# Side-chain requirements of a nanobody against acylphosphatase

The target was an acylphosphatase from Stappiaceae: MTQDPLTVHLLIEGRVQGVGYRAWCAEEAVARDLSGWARNLKTGAVEAVISGPSDTVVDMMDALWHGPALARVTSVSDLEPVEPATGRFTVRETV

The starting binder was a 124-residue nanobody: EVQLLESGGGLVQPGGSLRLSCAASGFLFLVHFLSWVRQAPGKGPEWVSGIIVPSGKTYYARSVEGRFTISRDNSKNTLYLQMNSLRAEDTAVYYCAKGVKPGGDDEDPKYDHRGQGTLVTVSS

The predicted pose of the binder on its target:
Amino acid sequence: MTQDPLTVHLLIEGRVQGVGYRAWCAEEAVARDLSGWARNLKTGAVEAVISGPSDTVVDMMDALWHGPALARVTSVSDLEPVEPATGRFTVRETV
Amino acid sequence: EVQLLESGGGLVQPGGSLRLSCAASGFLFLVHFLSWVRQAPGKGPEWVSGIIVPSGKTYYARSVEGRFTISRDNSKNTLYLQMNSLRAEDTAVYYCAKGVKPGGDDEDPKYDHRGQGTLVTVSS
């Protein structure tokens, strides 16, 4: 069941750093065969780009609202559109 | 530019029903938490209902649970509030709001943006 591709560029806020969010995000994305990346921002937020089939990206976005057990997500919002990511989902350095 | 445009308000008798709509633009509808908030004359804002748009998981204030149903149509970027069994105390201006998901059931959510509102009057 192939869906139209969807790419999202997200800002994730709340208690989302120091709780394993990036590693959890990468594990969930890999499990779903999604491309993209996640990184911490010096503001305390997590930034992510996620690309893949639209239904799968939507399932991933619902998971992002929950996060790993120690996280407390209060906001997920979109950032400026980006080109679709390809290849393996990665964790990037804090910026 | 973020825009939220409410419609569907009007005059209705007690026990009646009304469906509100909110057309959203200027942001990626699919990633957000959206809410209905109402403000009765002379009162402060009261959160009514919210939805996590990607999953469709819904939340309601106790005052409206069982009578109101929040929903959305992702293809139309539109939020809805179906209001049944209306009472005089439901009279208010109803706003569609984009904001932060509340931490608890009774916690008032914070809002980034809201529309100009649509008036609902429940009166004999």

The site comprised a helical face of the target (Val58, Met61, Asp62 and Trp65), neighbouring strands (Val8, Leu10 and Thr74 to Asp78) and the loop residues Arg72 and Val73. The nanobody's first binding loop, CDR1, spanned strands and helix, CDR2 lay against the helix, and CDR3 reached Thr74 and Trp65. Numbering is sequential along each chain and follows no antibody scheme.

Every structure and every effect on binding was computed rather than measured. Each round mutated the baseline, the best design up to that point, and was compared with it.

## Asparagine in place of His32, glutamate in place of Val100

With asparagine in place of His32 in CDR1 and glutamate in place of Val100 in CDR3, the design ranked about level with the start, which remained the baseline. Asn32 kept the hydrogen bond to target Asp78 but lost histidine's packing against Ser77. Glu100 rested on target Thr74, as valine had.

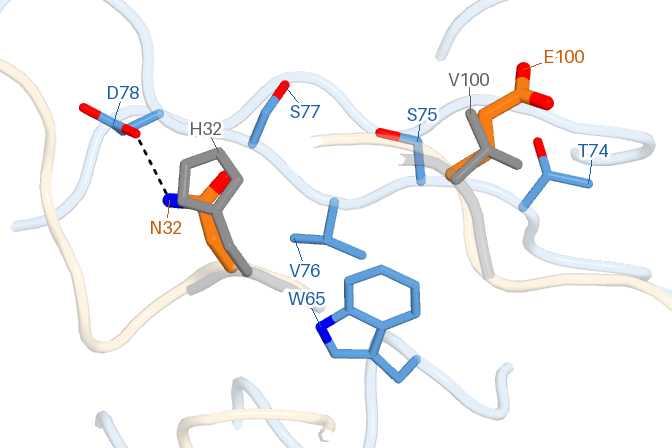
Asn32 and Glu100 near target Thr74, Ser77 and Asp78, with old side chains gray, new ones orange and target residues blue. Only one of the repeated predictions is pictured each time, with dashes for its possible hydrogen bonds; the discussion ignores those that don't recur across predictions.

## Serine in place of His32, proline in place of Lys101

Serine in place of His32, with proline in place of Lys101, ranked far lower and gave no reliable pose. His32 had engaged target Ser77 and Asp78, while Lys101 had lain on Trp65 and formed a backbone-to-backbone hydrogen bond with Thr74. Serine is short, and proline constrains the backbone and lacks an amide hydrogen, so either could have been responsible.

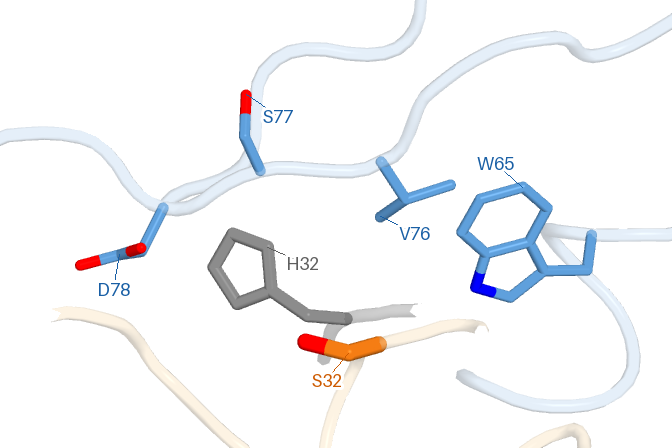
Serine in place of His32, beside target Trp65, Ser77 and Asp78.

## Phenylalanine in place of Val31

The variant with phenylalanine in place of Val31 was expected to be a much weaker binder. This CDR1 valine had nestled against target Leu10, Met61 and Ser77, with a backbone hydrogen bond to Trp65. The variant could not be placed with confidence, suggesting too little room for a ring between helix and strands.

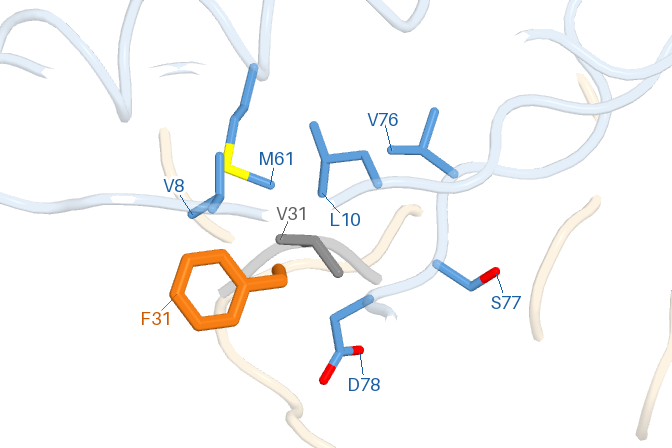
Phenylalanine in place of Val31, among target Leu10, Met61 and Ser77.

## Lysine in place of Phe27

Lysine in place of Phe27 ranked far lower, and the complex became uncertain. Phe27 had only grazed target Asp78, so its contacts did not explain the loss. The ring may instead have supported the shape of CDR1.

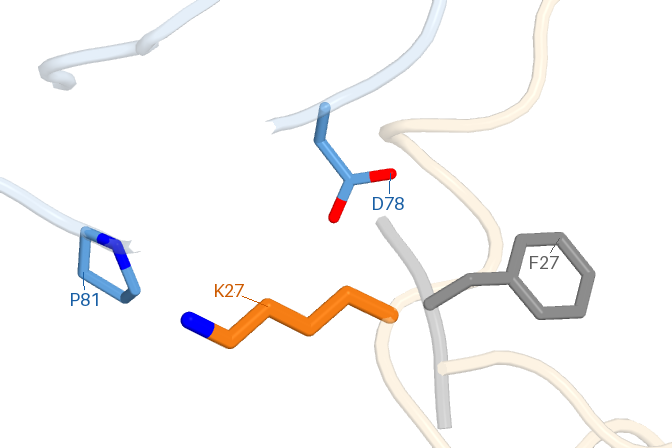
Lysine in place of Phe27, overlaid on the baseline pose near target Asp78 and Pro81.

## Glutamate in place of Val100

On its own, glutamate in place of Val100 ranked far higher and became the baseline. Valine had packed against target Thr74, whereas glutamate only brushed Thr74 and Ser75, so closer packing was not the explanation. A polar side chain may better suit this hydroxyl-bearing stretch. Comparison with the first round implied that Asn32 had cancelled the benefit there.

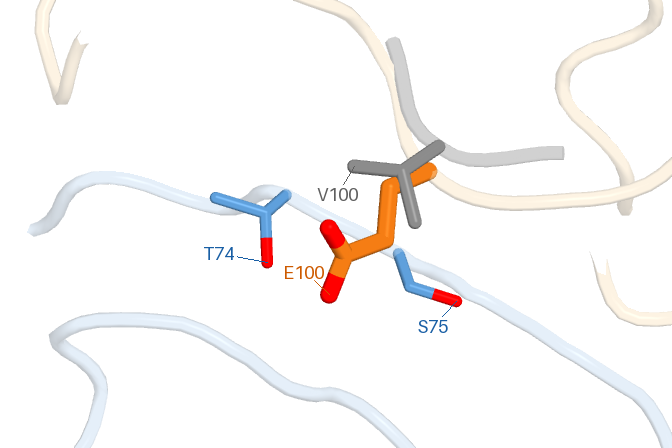
Glutamate in place of Val100, beside target Thr74 and Ser75.

## Leucine in place of Lys101

With leucine in place of Lys101, the design was expected to be a weaker binder. Leucine preserved both the packing against target Trp65 and the backbone bond with Thr74. In CDR2, however, Ser55 lost its hydrogen bond to target Asp62, which suggested a shift in how the nanobody sat.

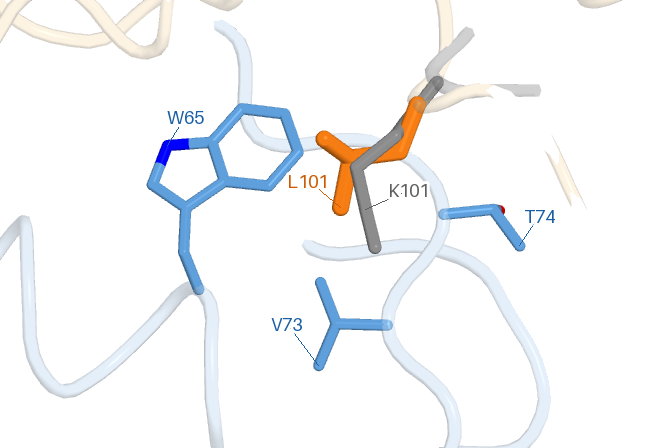
Leucine in place of Lys101, with target Trp65, Val73 and Thr74.

## Isoleucine in place of Leu28

Isoleucine in place of Leu28 left the ranking essentially unchanged and was not kept. This CDR1 residue still packed against target Asp78 and bonded to it through the backbone, but no longer leaned on Val8. The Val8 contact therefore appeared dispensable.

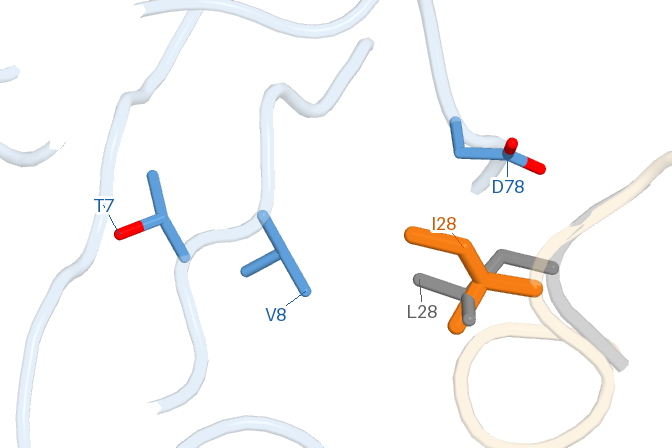
Isoleucine in place of Leu28, near target Val8 and Asp78.

## Alanine in place of Phe33

Alanine in place of Phe33 ranked far lower, with no dependable binding geometry. The CDR1 phenylalanine had lain against target Trp65, and a methyl group probably could not replace the broad surface that its ring offered the indole.

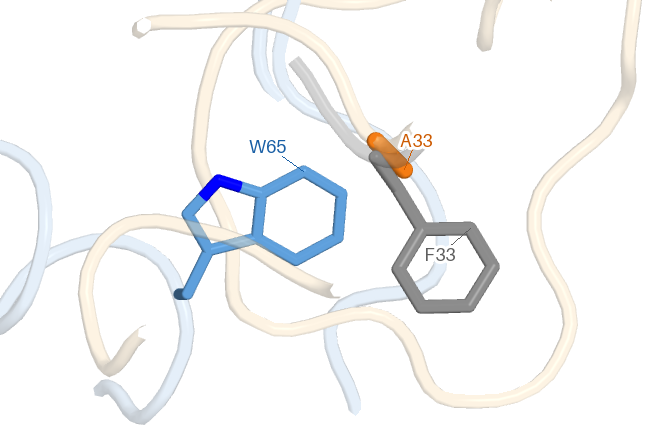
Alanine in place of Phe33, overlaid on the baseline pose beside target Trp65.

## Asparagine in place of Lys101

A much weaker binder was expected from asparagine in place of Lys101. No trustworthy pose emerged to show whether the contacts with target Trp65 and Thr74 survived. Lysine can lay its methylene groups along an indole while its charge stays in water. Leucine offers only the nonpolar part and asparagine neither, which could explain why asparagine cost more.

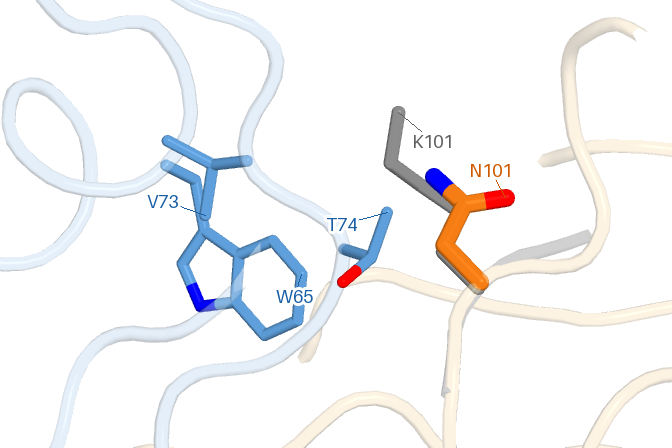
Asparagine in place of Lys101, with target Trp65, Val73 and Thr74.

## Serine in place of Leu28, tyrosine in place of Ile52

Combining serine in place of Leu28 with tyrosine in place of Ile52 gave a design that ranked far lower and lacked a settled pose. Leu28 had contacted target Val8 and Asp78, and Ile52 in CDR2 had packed against Trp65. Lost nonpolar surface and crowding by tyrosine were both plausible causes, which this round could not separate.

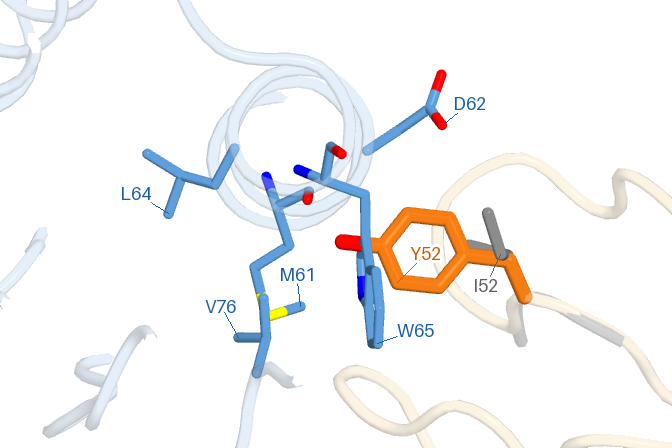
Tyrosine in place of Ile52, overlaid on the baseline pose near target Met61, Asp62 and Trp65.

## Leucine in place of Val31

Leucine in place of Val31 ranked far lower. Valine had fitted among target Leu10, Met61, Ser77 and Asp78, but the leucine variant could not be positioned reliably. Since leucine and phenylalanine are both hydrophobic and both larger than valine, size was the likely limit.

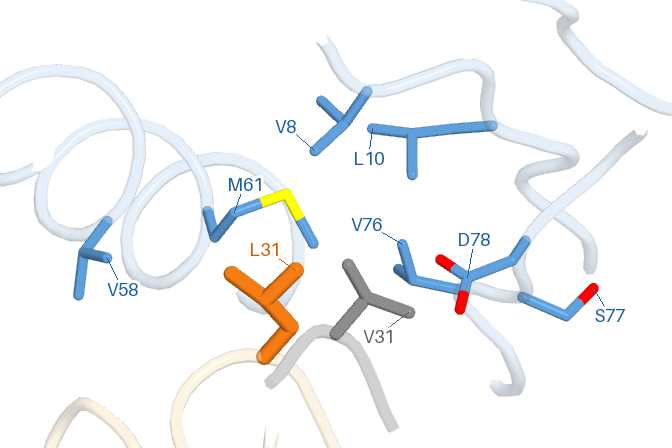
Leucine in place of Val31, among target Leu10, Met61, Ser77 and Asp78.

## Lysine in place of Pro54

The design with lysine in place of Pro54 was expected to be a far weaker binder, and its placement was uncertain. The CDR2 proline had sat against target Met61 and Asp62. Although lysine might have paired with the aspartate, its long side chain may not have fitted so near the helix.

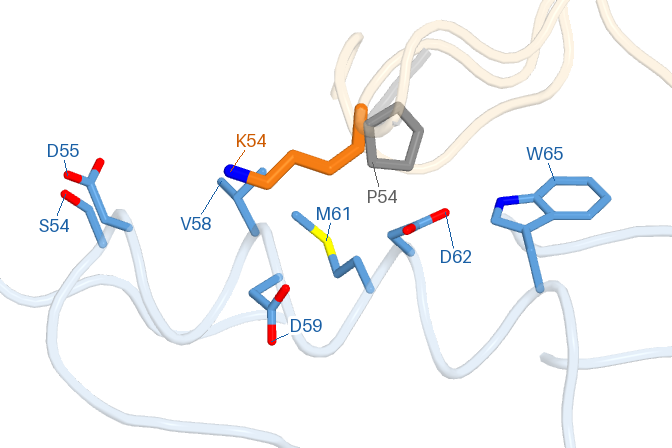
Lysine in place of Pro54, overlaid on the baseline pose near target Val58, Met61 and Asp62.

## Serine in place of Pro54

Serine in place of Pro54 ranked higher and joined Glu100 in the baseline. Proline's packing gave way to light contact with target Val58, Met61 and Asp62, and binder Val31 lost its backbone bond to Trp65. These changes did not account for the gain, although a small polar residue may have let the loop settle more easily beside Asp62.

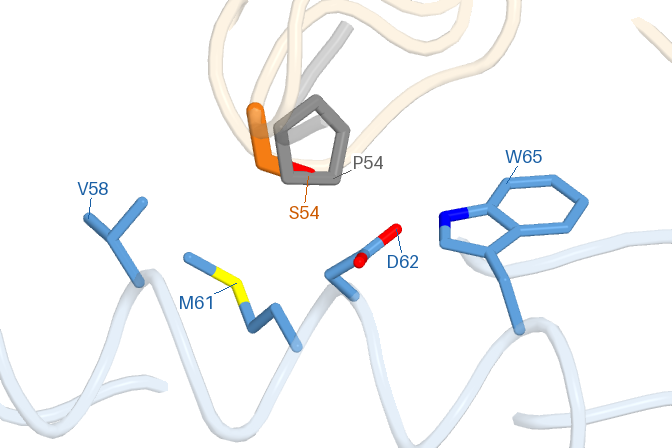
Serine in place of Pro54, facing target Val58, Met61 and Asp62.

## Phenylalanine in place of His32

With phenylalanine in place of His32, the design ranked far lower and yielded no credible complex. Histidine had packed against target Ser77 and hydrogen-bonded to Asp78. Phenylalanine retains a ring but cannot make that bond, probably leaving the carboxylate without a partner.

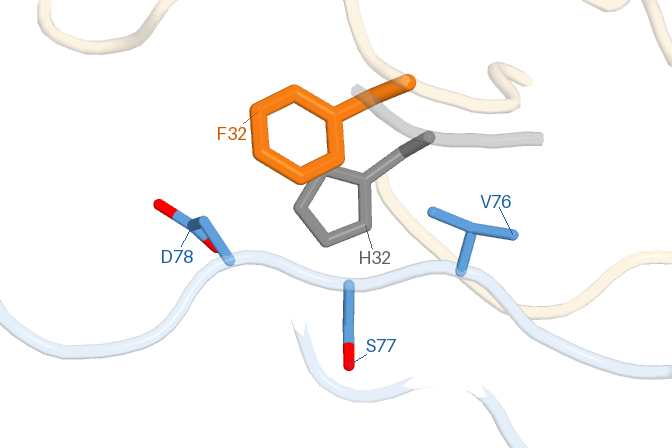
Phenylalanine in place of His32, beside target Val76, Ser77 and Asp78.

## Histidine in place of Leu28, tyrosine in place of His32

Histidine in place of Leu28, together with tyrosine in place of His32, was expected to give a weaker binder. His28 lost the backbone bond to target Asp78 and only skimmed Leu6, Val8 and Asp78, while binder Leu30 lost its packing against Met61. Tyr32 lay against target Ser77 and Asp78, bonding to the latter's side chain and backbone. The contacts thus pointed to position 28, but neither mutation was tested alone.

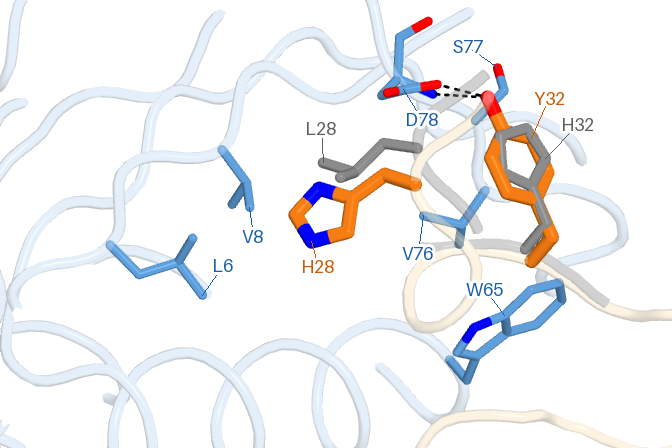
His28 and Tyr32 near target Leu6, Val8, Ser77 and Asp78.

## Alanine in place of Val31, glutamate in place of Gly103

Alanine in place of Val31, paired with glutamate in place of Gly103, ranked higher, and both were carried forward. Valine's packing against target Leu10, Val76, Ser77 and Asp78 became glancing contact with those residues, Met61 and Trp65. In CDR3, Glu103 packed against target Thr74, where glycine had made no consistent contact. This round alone could not apportion the gain.

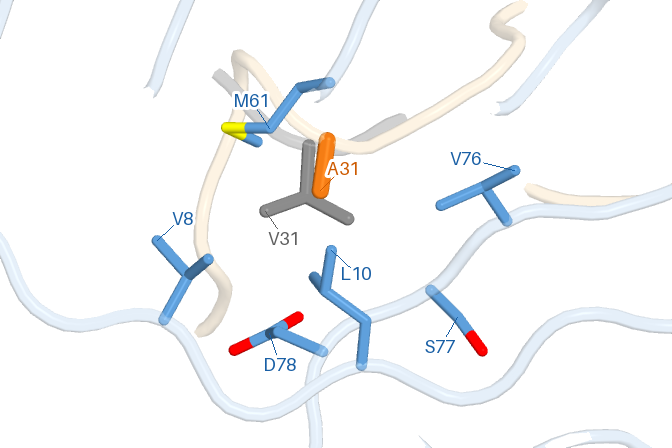
Alanine in place of Val31, among target Leu10, Met61, Val76 and Ser77.

## Histidine in place of Leu28 and of Glu100

Histidine in place of both Leu28 and Glu100 ranked far lower, leaving the pose unresolved. Leu28 had engaged target Val8 and Asp78, and Glu100 had lightly touched Thr74 and Ser75. Both designs containing His28 had now fallen in rank, but removing the favorable glutamate could equally have caused this loss.

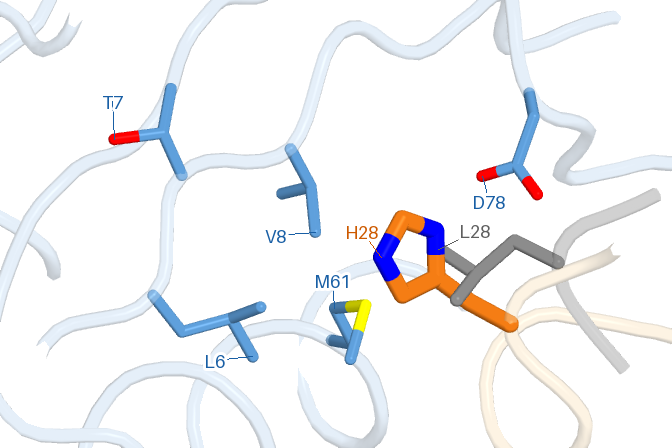
Histidine in place of Leu28, near target Leu6, Val8 and Asp78.

## Valine in place of Ala31

Restoring valine in place of Ala31 made no appreciable difference to the ranking, so alanine stayed. Light contacts turned back into packing against target Leu10, Val76, Ser77 and Asp78, while binder Leu28 lost its packing against Val8. With alanine and valine about equivalent, the earlier paired gain most likely came from Glu103.

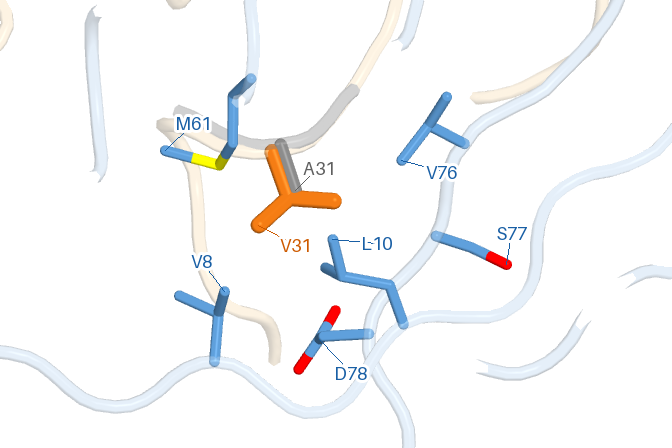
Valine in place of Ala31, among target Leu10, Val76, Ser77 and Asp78.

## Glycine in place of Ser54, arginine in place of Glu103

The variant with glycine in place of Ser54 and arginine in place of Glu103 was expected to be a much weaker binder. In this baseline Ser54 had packed against target Asp62, whereas glycine made no lasting contact. Arg103 only grazed target Thr74, on which glutamate had rested, and binder Leu30 lost its packing against Val58. Contact loosened at both helix and strand, so neither mutation could be singled out.

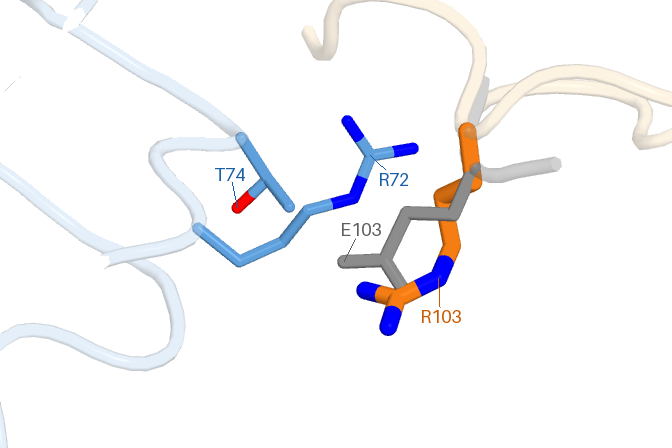
Arginine in place of Glu103, near target Arg72 and Thr74.

## The final design and what the target favored

The best design overall had this sequence: EVQLLESGGGLVQPGGSLRLSCAASGFLFLAHFLSWVRQAPGKGPEWVSGIIVSSGKTYYARSVEGRFTISRDNSKNTLYLQMNSLRAEDTAVYYCAKGEKPEGDDEDPKYDHRGQGTLVTVSS

It carried alanine in place of Val31, serine in place of Pro54, and glutamate in place of both Val100 and Gly103. It ranked far higher than the start, and its interface was predicted with confidence.

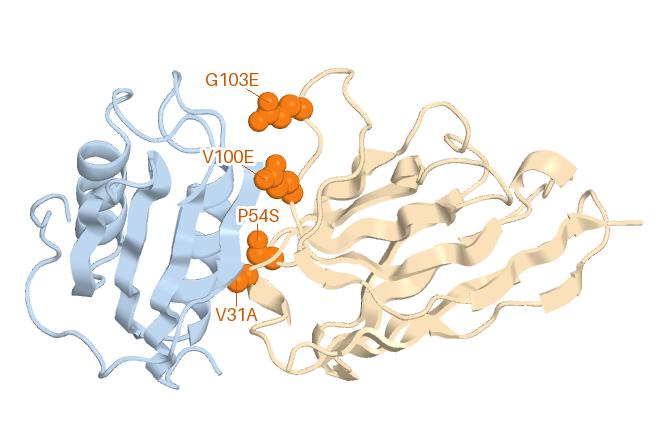
The final complex, with the target pale blue, the binder pale orange and the side chains that differ from the start as orange spheres.

The predictions favored a binder that surrounded target Trp65 with nonpolar surface, supplied by the ring of Phe33, by Ile52 and by the long chain of Lys101, whose backbone also bonded to Thr74. At target Asp78, they favored a backbone bond from an aliphatic residue at binder position 28, either leucine or isoleucine, and a ring able to hydrogen-bond at position 32, preferably histidine. Along the helix, binder Leu30 covered Val58, while the small, polar Ser54 and Ser55 met Asp62. Near target Thr74, glutamate was preferred at binder position 100 and probably at 103.

The predictions disfavored side chains larger than valine at binder position 31, phenylalanine at 32, alanine at 33, lysine at 54, and leucine or asparagine at 101. They also favored keeping Phe27 over lysine, even though its ring scarcely reached the target.